User: The target is translation initiation factor IF-1 from the Patescibacteria group.

Target sequence: MSDQKQKEDGTIIDALPDTKFKVKLNDGREILAYLAGKMRINYIKVMIGDKVTLELSPDGTKGRIIFRK

Starting binder: SELEEIERAIRQAEYAIRRFEEFKRNGASKREMIIEILRLDELALKKGDLQVFDLFMEISSILGRRRPDLDEVIRQLRIILEILREARRRLQ

Modelled complex:
Amino acid sequence: MSDQKQKEDGTIIDALPDTKFKVKLNDGREILAYLAGKMRINYIKVMIGDKVTLELSPDGTKGRIIFRK
Amino acid sequence: SELEEIERAIRQAEYAIRRFEEFKRNGASKREMIIEILRLDELALKKGDLQVFDLFMEISSILGRRRPDLDEVIRQLRIILEILREARRRLQ
Repeated sequence: MSDQKQKEDGTIIDALPDTKFKVKLNDGREILAYLAGKMRINYIKVMIGDKVTLELSPDGTKGRIIFRK
Repeated sequence: SELEEIERAIRQAEYAIRRFEEFKRNGASKREMIIEILRLDELALKKGDLQVFDLFMEISSILGRRRPDLDEVIRQLRIILEILREARRRLQ
């Protein structure tokens, strides 16, 4: 099926209030992202400059950060 | 099946609302709140609904605050539940 979640890599370029981030994807897009619950419960934090993997929203304009590289 | 997945997500959303009502009455750690949201988002985001994605993004924002507004979380959870119930109706 075509239900697979889209995953992309990117770099944190801004930290916003309330655990949101701006991420620049490897294709150049800048998207709004939030930290996935699994990272939060494991106390994994991200900072500007960190390389991350995201699950993208269905339209590709937002993301959920699932992994810090 | 898709219907079974939506039914599981509906049950989890109903449970999460009850848990957040309990958190209001009894207090809860931020970790307890995040775990309840994690269980639901793993089920509900499988459907790829953009509105549901946005609602979870908002819930994450609320829970990131020093003093989360749990009434607001419950309101967002109820919207997610309504969306899931509508999706179920469309599969029947």

Model: All structures and binding effects discussed here are predictions, and none has been measured.

User: What do the binder mutations L38E and D54M do?

Model: They are predicted to stabilize the complex greatly, and this variant becomes the reference. In binder helix 2, Leu38 only rests against the target's Gly37 and Lys38. Glu38 keeps that contact, hydrogen-bonds to both backbones and forms a salt bridge with target Arg64, so a carboxylate seems well suited here. In helix 3, Met54 packs against target Lys62, replacing Asp54's salt bridge. The two mutations share the credit.

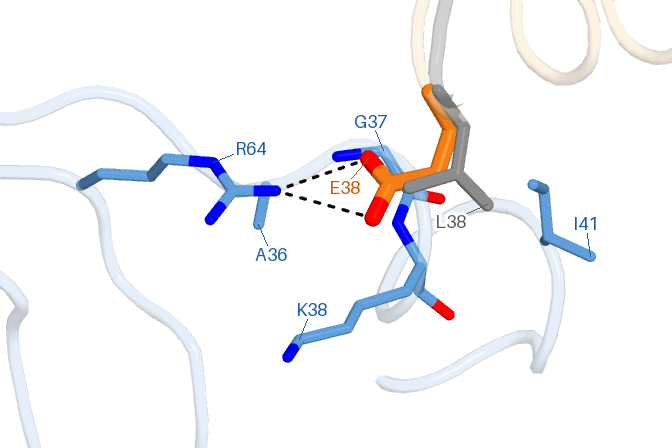
L38E near target Gly37, Lys38 and Arg64, with the old side chain gray, the new one orange and target residues blue. Only one of the repeated predictions is pictured each time, with dashes for its possible hydrogen bonds; the text counts only contacts that most of the models share.

User: What about D41S and M57F?

Model: The pair is predicted to stabilize the complex and is carried forward. In helix 3, Phe57 keeps methionine's contacts with target Leu32, Ala33, Tyr34 and Lys62 and also reaches Lys20, perhaps because a ring covers this patch more fully. Ser41 trades a salt bridge with target Arg64 for a hydrogen bond, and binder Ser60 gains one to target Lys20.

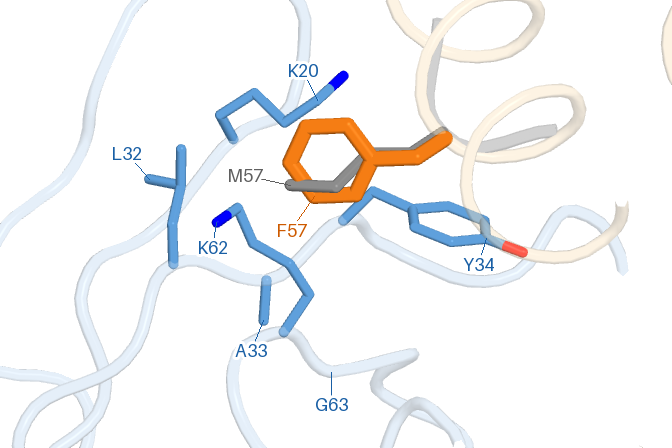
M57F beside target Lys20, Leu32, Tyr34 and Lys62.

User: And R31M, I34E, I35P and E38Q?

Model: These helix 2 mutations are predicted to destabilize the complex severely, leaving no reliable binding mode. In the reference, Arg31 hydrogen-bonds to target Tyr43 and the Ile41 backbone, while both binder isoleucines pack on Ile41. Losing these contacts, neutralizing Glu38 and putting proline in a helix could all contribute.

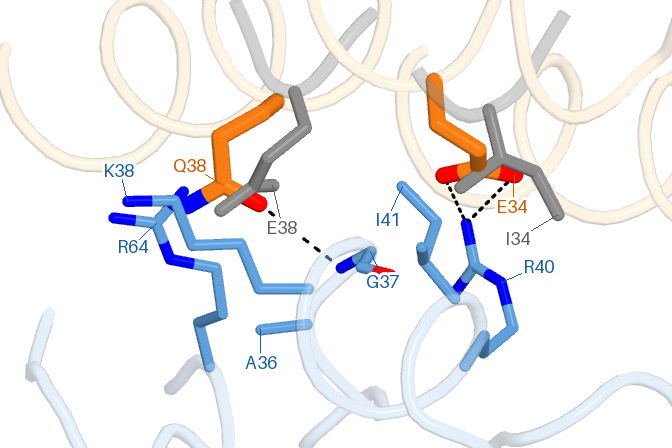
E38Q and I34E near target Gly37, Arg40, Ile41 and Arg64.

User: How do E38R, L45M, K46F and S60D fare?

Model: A large destabilization is predicted, with the binder's placement uncertain. Arg38 would bring positive charge toward target Arg64, where glutamate forms a salt bridge. Binder Leu45's packing on Arg64 and Ser60's hydrogen bond to target Lys20 are also at stake, so charge reversal is only one suspect.

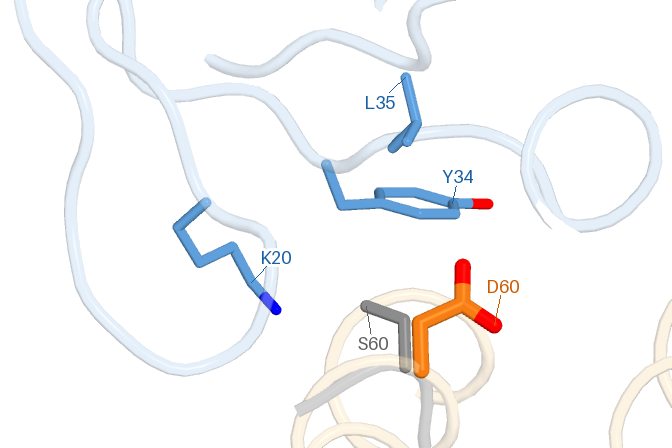
S60D near target Lys20 and Tyr34, with the variant laid onto the reference pose.

User: What happens with G48V, F53T, F57W and S60Y?

Model: The complex is predicted to be strongly destabilized, and no dependable pose emerges. Binder Phe53, in helix 3, lies against target Tyr34, Leu56 through Pro58, and Lys62 through Arg64. Threonine probably cannot fill that space, while the larger residues at 57 and 60 may crowd target Tyr34.

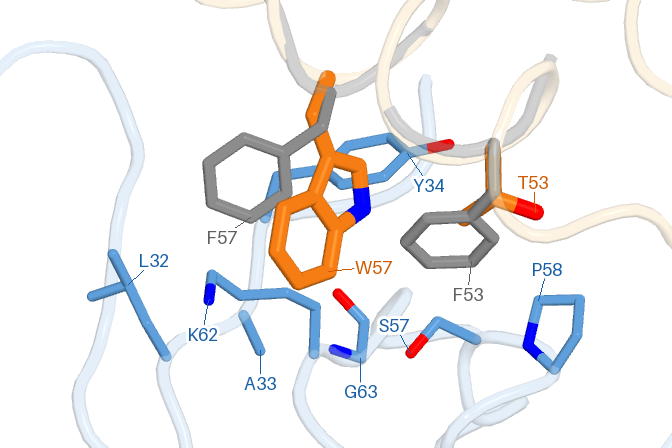
F53T and F57W near target Tyr34, Pro58 and Lys62, overlaid on the reference pose.

User: What about R39K, D49N, V73I and I79R?

Model: Together they are predicted to stabilize the complex, and all four enter the reference. Loop residue 49 only grazes target Pro58 before and after. Position 39 in helix 2 and positions 73 and 79 in helix 4 make no lasting target contact, so the contacts do not explain the gain.

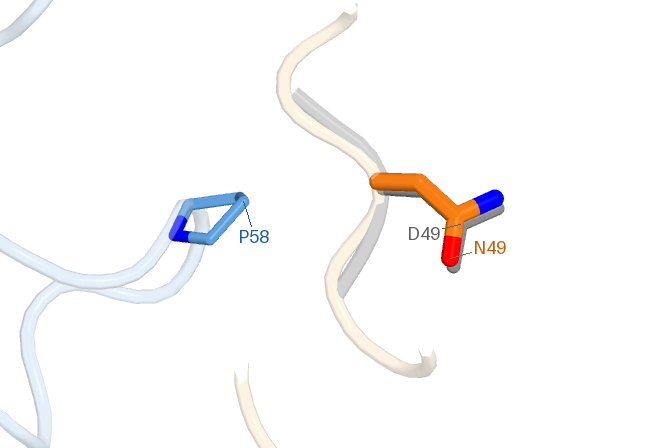
D49N beside target Pro58.

User: And I35M, E38Q, K46R and K47Y?

Model: This variant is predicted to destabilize the complex greatly and has no trustworthy pose. Gln38 can still hydrogen-bond but cannot form a salt bridge with target Arg64, a plausible cost. Met35 also alters the packing on target Ile41, whereas the replaced lysines only skim target Asp3.

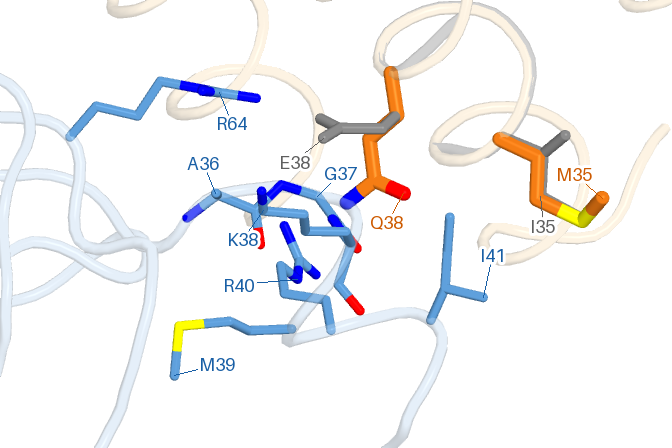
E38Q and I35M near target Gly37, Ile41 and Arg64, superimposed on the reference pose.

User: What do R31Y, E38H, S41Y and K47A do?

Model: They are predicted to destabilize the complex sharply, leaving the docking unresolved. Histidine lacks Glu38's negative charge, and tyrosine is unlikely to reproduce Arg31's hydrogen bonds. Binder Tyr41 also adds bulk where serine just brushes target Arg64.

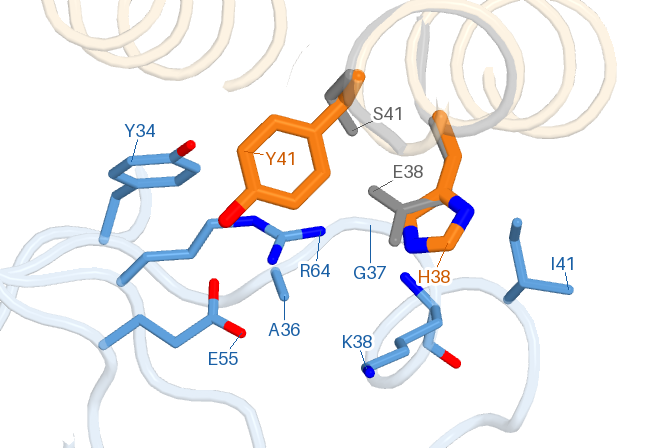
E38H and S41Y near target Tyr34, Lys38 and Arg64, laid onto the reference pose.

User: How about K47Q and F53Y?

Model: The predicted destabilization is large, with no convincing pose. Lys47 is a loop residue with little target contact, so suspicion falls on position 53. Tyrosine adds only a hydroxyl, but the snug site between target Tyr34, Pro58 and Arg64 may offer it neither room nor a partner.

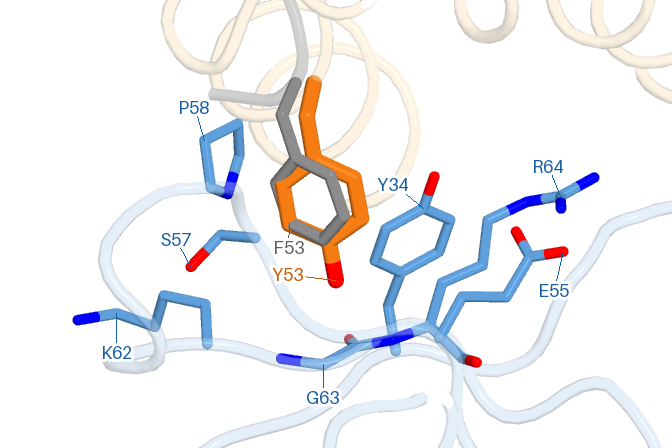
F53Y among target Tyr34, Pro58, Gly63 and Arg64, overlaid on the reference pose.

User: And E38Y with F57Q?

Model: These are predicted to destabilize the complex heavily, and the binder finds no clear position. Both helices lose a likely anchor: the carboxylate that pairs with target Arg64, and the ring that covers target Leu32, Ala33 and Tyr34.

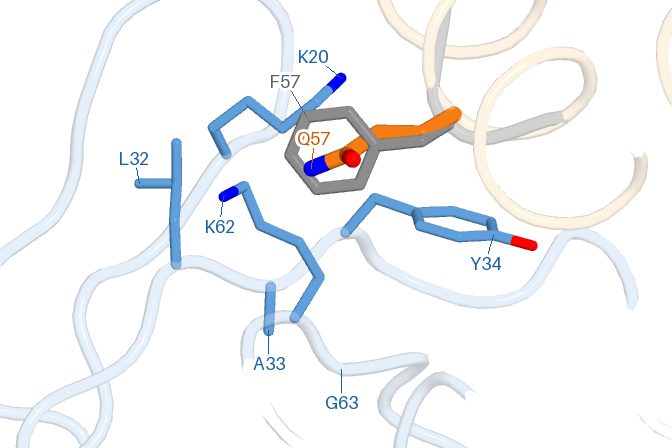
F57Q near target Leu32, Ala33 and Tyr34, superimposed on the reference pose.

User: What follows from I35W, K47S, G48H and F56L?

Model: A large destabilization of the complex is predicted. Despite its size, Trp35 loses isoleucine's contact with target Ile41. Leu56 now packs on target Lys62, and loop residue His48 grazes target Asp18 and Lys20, suggesting that the binder shifts. Binder Glu38 and Ser60 each lose a hydrogen bond.

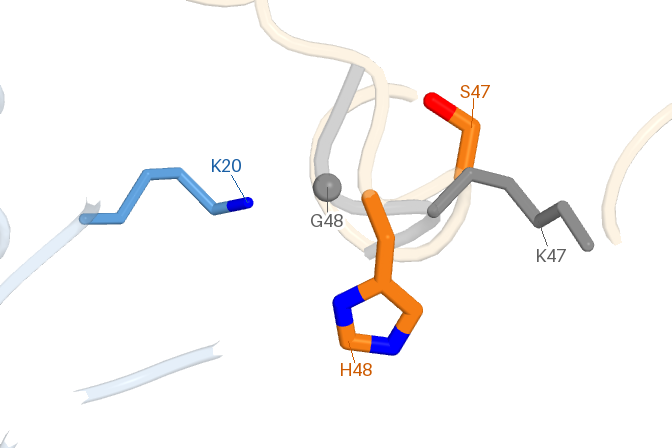
G48H and K47S with target Lys20, the old binder laid onto the new pose.

User: What about L45Q and K46Y?

Model: This helix 2 pair is predicted to destabilize the complex substantially. Leu45 packs against target Arg64, whereas Gln45 only brushes it and Tyr34, and Tyr46 makes no lasting contact. Binder Arg31 also loses touch with target Tyr43. Leucine's nonpolar surface may help seat the whole helix.

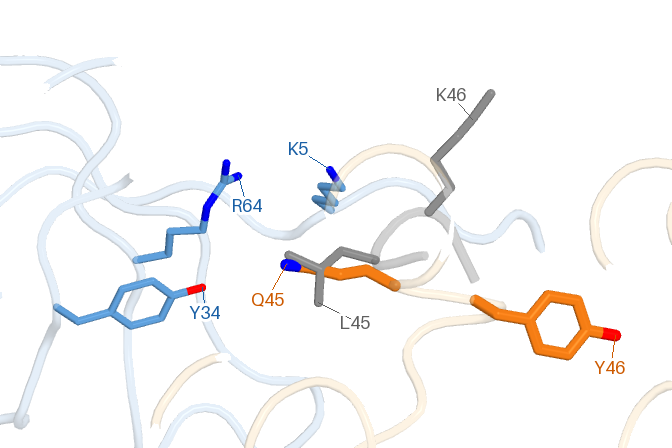
L45Q and K46Y with target Lys5, Tyr34 and Arg64.

User: And I34Y, E38Y, L45N and M54Q?

Model: The complex is predicted to be greatly destabilized. Binder Tyr38 still packs on target Gly37, Lys38 and Ile41, but without glutamate's backbone hydrogen bonds and salt bridge. Asn45 loses target Arg64, and Gln54 scarcely reaches target Lys62. A new hydrogen bond from the binder's Tyr34 to target Arg40 apparently cannot compensate.

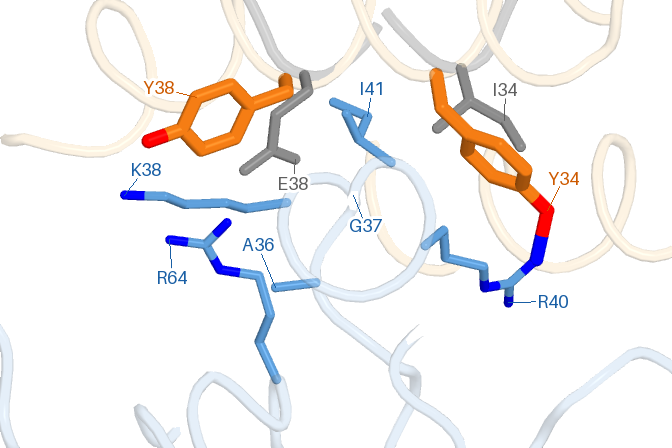
E38Y and I34Y near target Gly37, Lys38, Arg40 and Ile41.

User: How do K47R and F56Y fare?

Model: They are predicted to destabilize the complex. Arg47 loses lysine's faint contact with target Asp3, and residue 56 only grazes target Tyr34 either way. The cost may be indirect, since binder Glu42 loses its salt bridge to target Arg64 and Glu38 its hydrogen bond to the target Lys38 backbone.

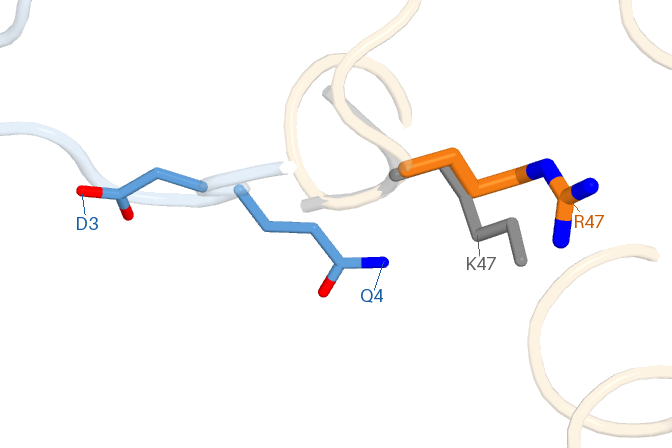
K47R with target Asp3 and Gln4.

User: What about S41E and L63W?

Model: The prediction is a destabilized complex. Both residues gain contacts: Glu41 forms a salt bridge with target Arg64 and a hydrogen bond with target Tyr34, while Trp63 packs on target Arg40. However, binder Arg31, Ile34 and Leu45 lose their packing on target Tyr43, Arg40 and Arg64, respectively. The larger side chains may displace better contacts.

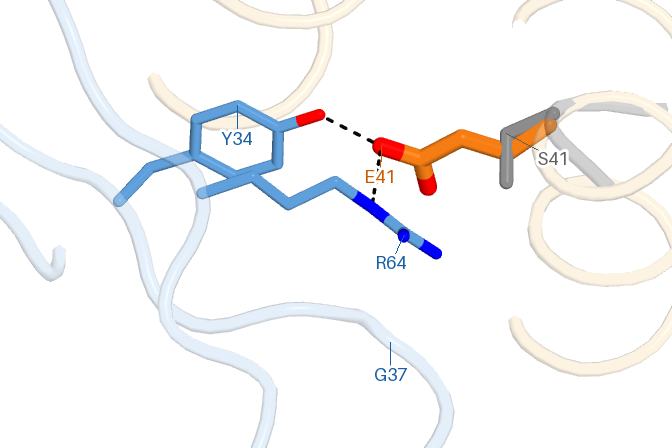
S41E near target Tyr34, Gly37 and Arg64.

User: And L45K with F57E?

Model: They are predicted to destabilize the complex severely, with no credible pose. Both put charges in packing positions. Lys45 could repel target Arg64, and Glu57 would face the largely nonpolar patch at target Leu32, Ala33 and Tyr34.

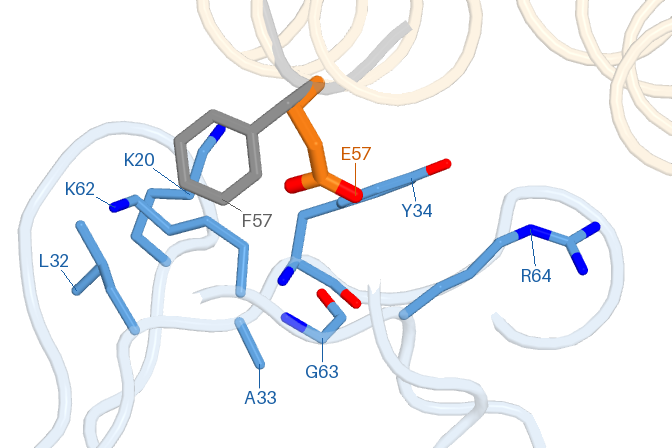
F57E near target Lys20, Leu32 and Tyr34, laid onto the reference pose.

User: What do F56L and S61L do?

Model: These helix 3 mutations are predicted to destabilize the complex greatly, and the binder docks differently. Ser61's hydrogen bond to target Lys20 gives way to Leu61 packing on target Pro58, while residue 56 moves from target Tyr34 to Lys62. Both variants containing F56L fare much worse, so Phe56 may support the pose, though it is never changed alone.

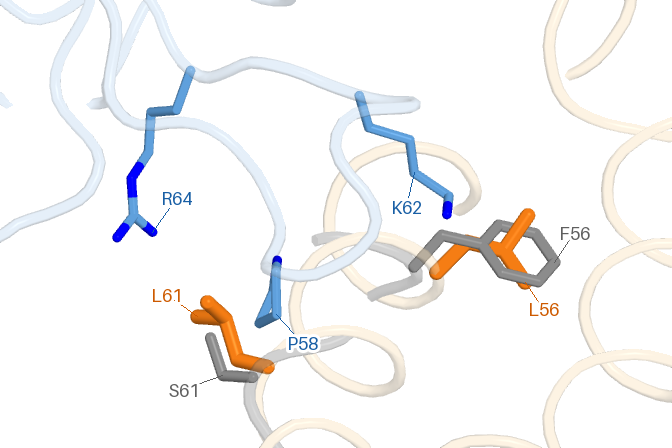
S61L and F56L near target Pro58, Lys62 and Arg64, with the old binder laid onto the new pose.

User: How about R31M, L50R, F53S and L63E?

Model: Strong destabilization is predicted. Of Phe53's broad footprint, Ser53 keeps only target Pro58, and binder Phe57 appears to slide toward the vacancy, leaving target Lys20. Met31 retains packing but loses arginine's hydrogen bonds. Arg50 gains a hydrogen bond to the target Pro58 backbone and Glu63 a salt bridge with target Arg40, apparently too little in return.

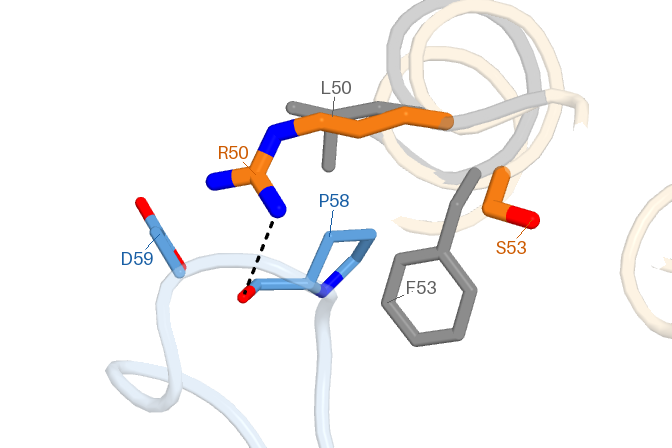
F53S and L50R near target Pro58 and Asp59, with the old binder laid onto the new pose.

User: And R31K, E38A, E42K and K47D?

Model: The variant is predicted to destabilize the complex greatly, leaving its pose undetermined. It removes both glutamates that pair with target Arg64 and puts a positive charge in place of one, which probably turns attraction into repulsion.

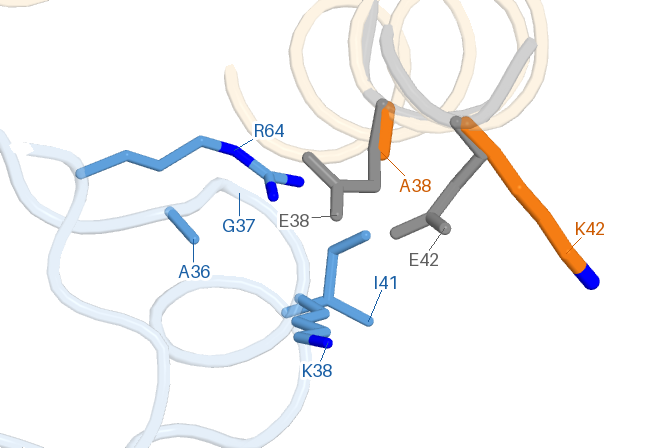
E38A and E42K near target Lys38 and Arg64, overlaid on the reference pose.

User: Which design is best overall?

Model: The one carrying L38E, R39K, D41S, D49N, D54M, M57F, V73I and I79R. It is predicted to form a much more stable complex than the starting binder, with a confidently modelled interface.

Final binder: SELEEIERAIRQAEYAIRRFEEFKRNGASKREMIIEIEKLSELALKKGNLQVFMLFFEISSILGRRRPDLDEIIRQLRRILEILREARRRLQ

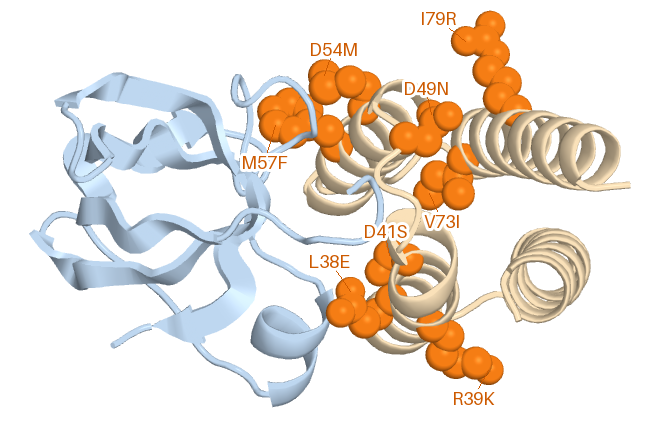
The whole final complex, with the target pale blue, the binder pale orange and side chains that differ from the start as orange spheres.

User: What does this target want from a binder?

Model: The predictions favor two helices with different chemistry, although every variant combines mutations, so individual roles are inferred.

On binder helix 2, they favor glutamate at 38, for the target's Gly37 and Lys38 backbone and its Arg64. Glu42 and nonpolar Leu45 also meet Arg64, with a small serine nearby at 41. Arg31 supplies hydrogen bonds to target Ile41 and Tyr43, while Ile34 and Ile35 pack on Ile41.

On helix 3, they favor phenylalanines at 53 and 57, covering the surface around target Tyr34 and Lys62. Met54 adds packing on Lys62, and small, polar Ser60 and Ser61 hydrogen-bond to target Lys20.

The predictions argue against removing Glu38's charge, placing positive residues near target Arg64, making binder positions 45, 53 or 57 polar, or replacing Phe56. Extra bulk or a new salt bridge is not expected to help when it costs the existing packing.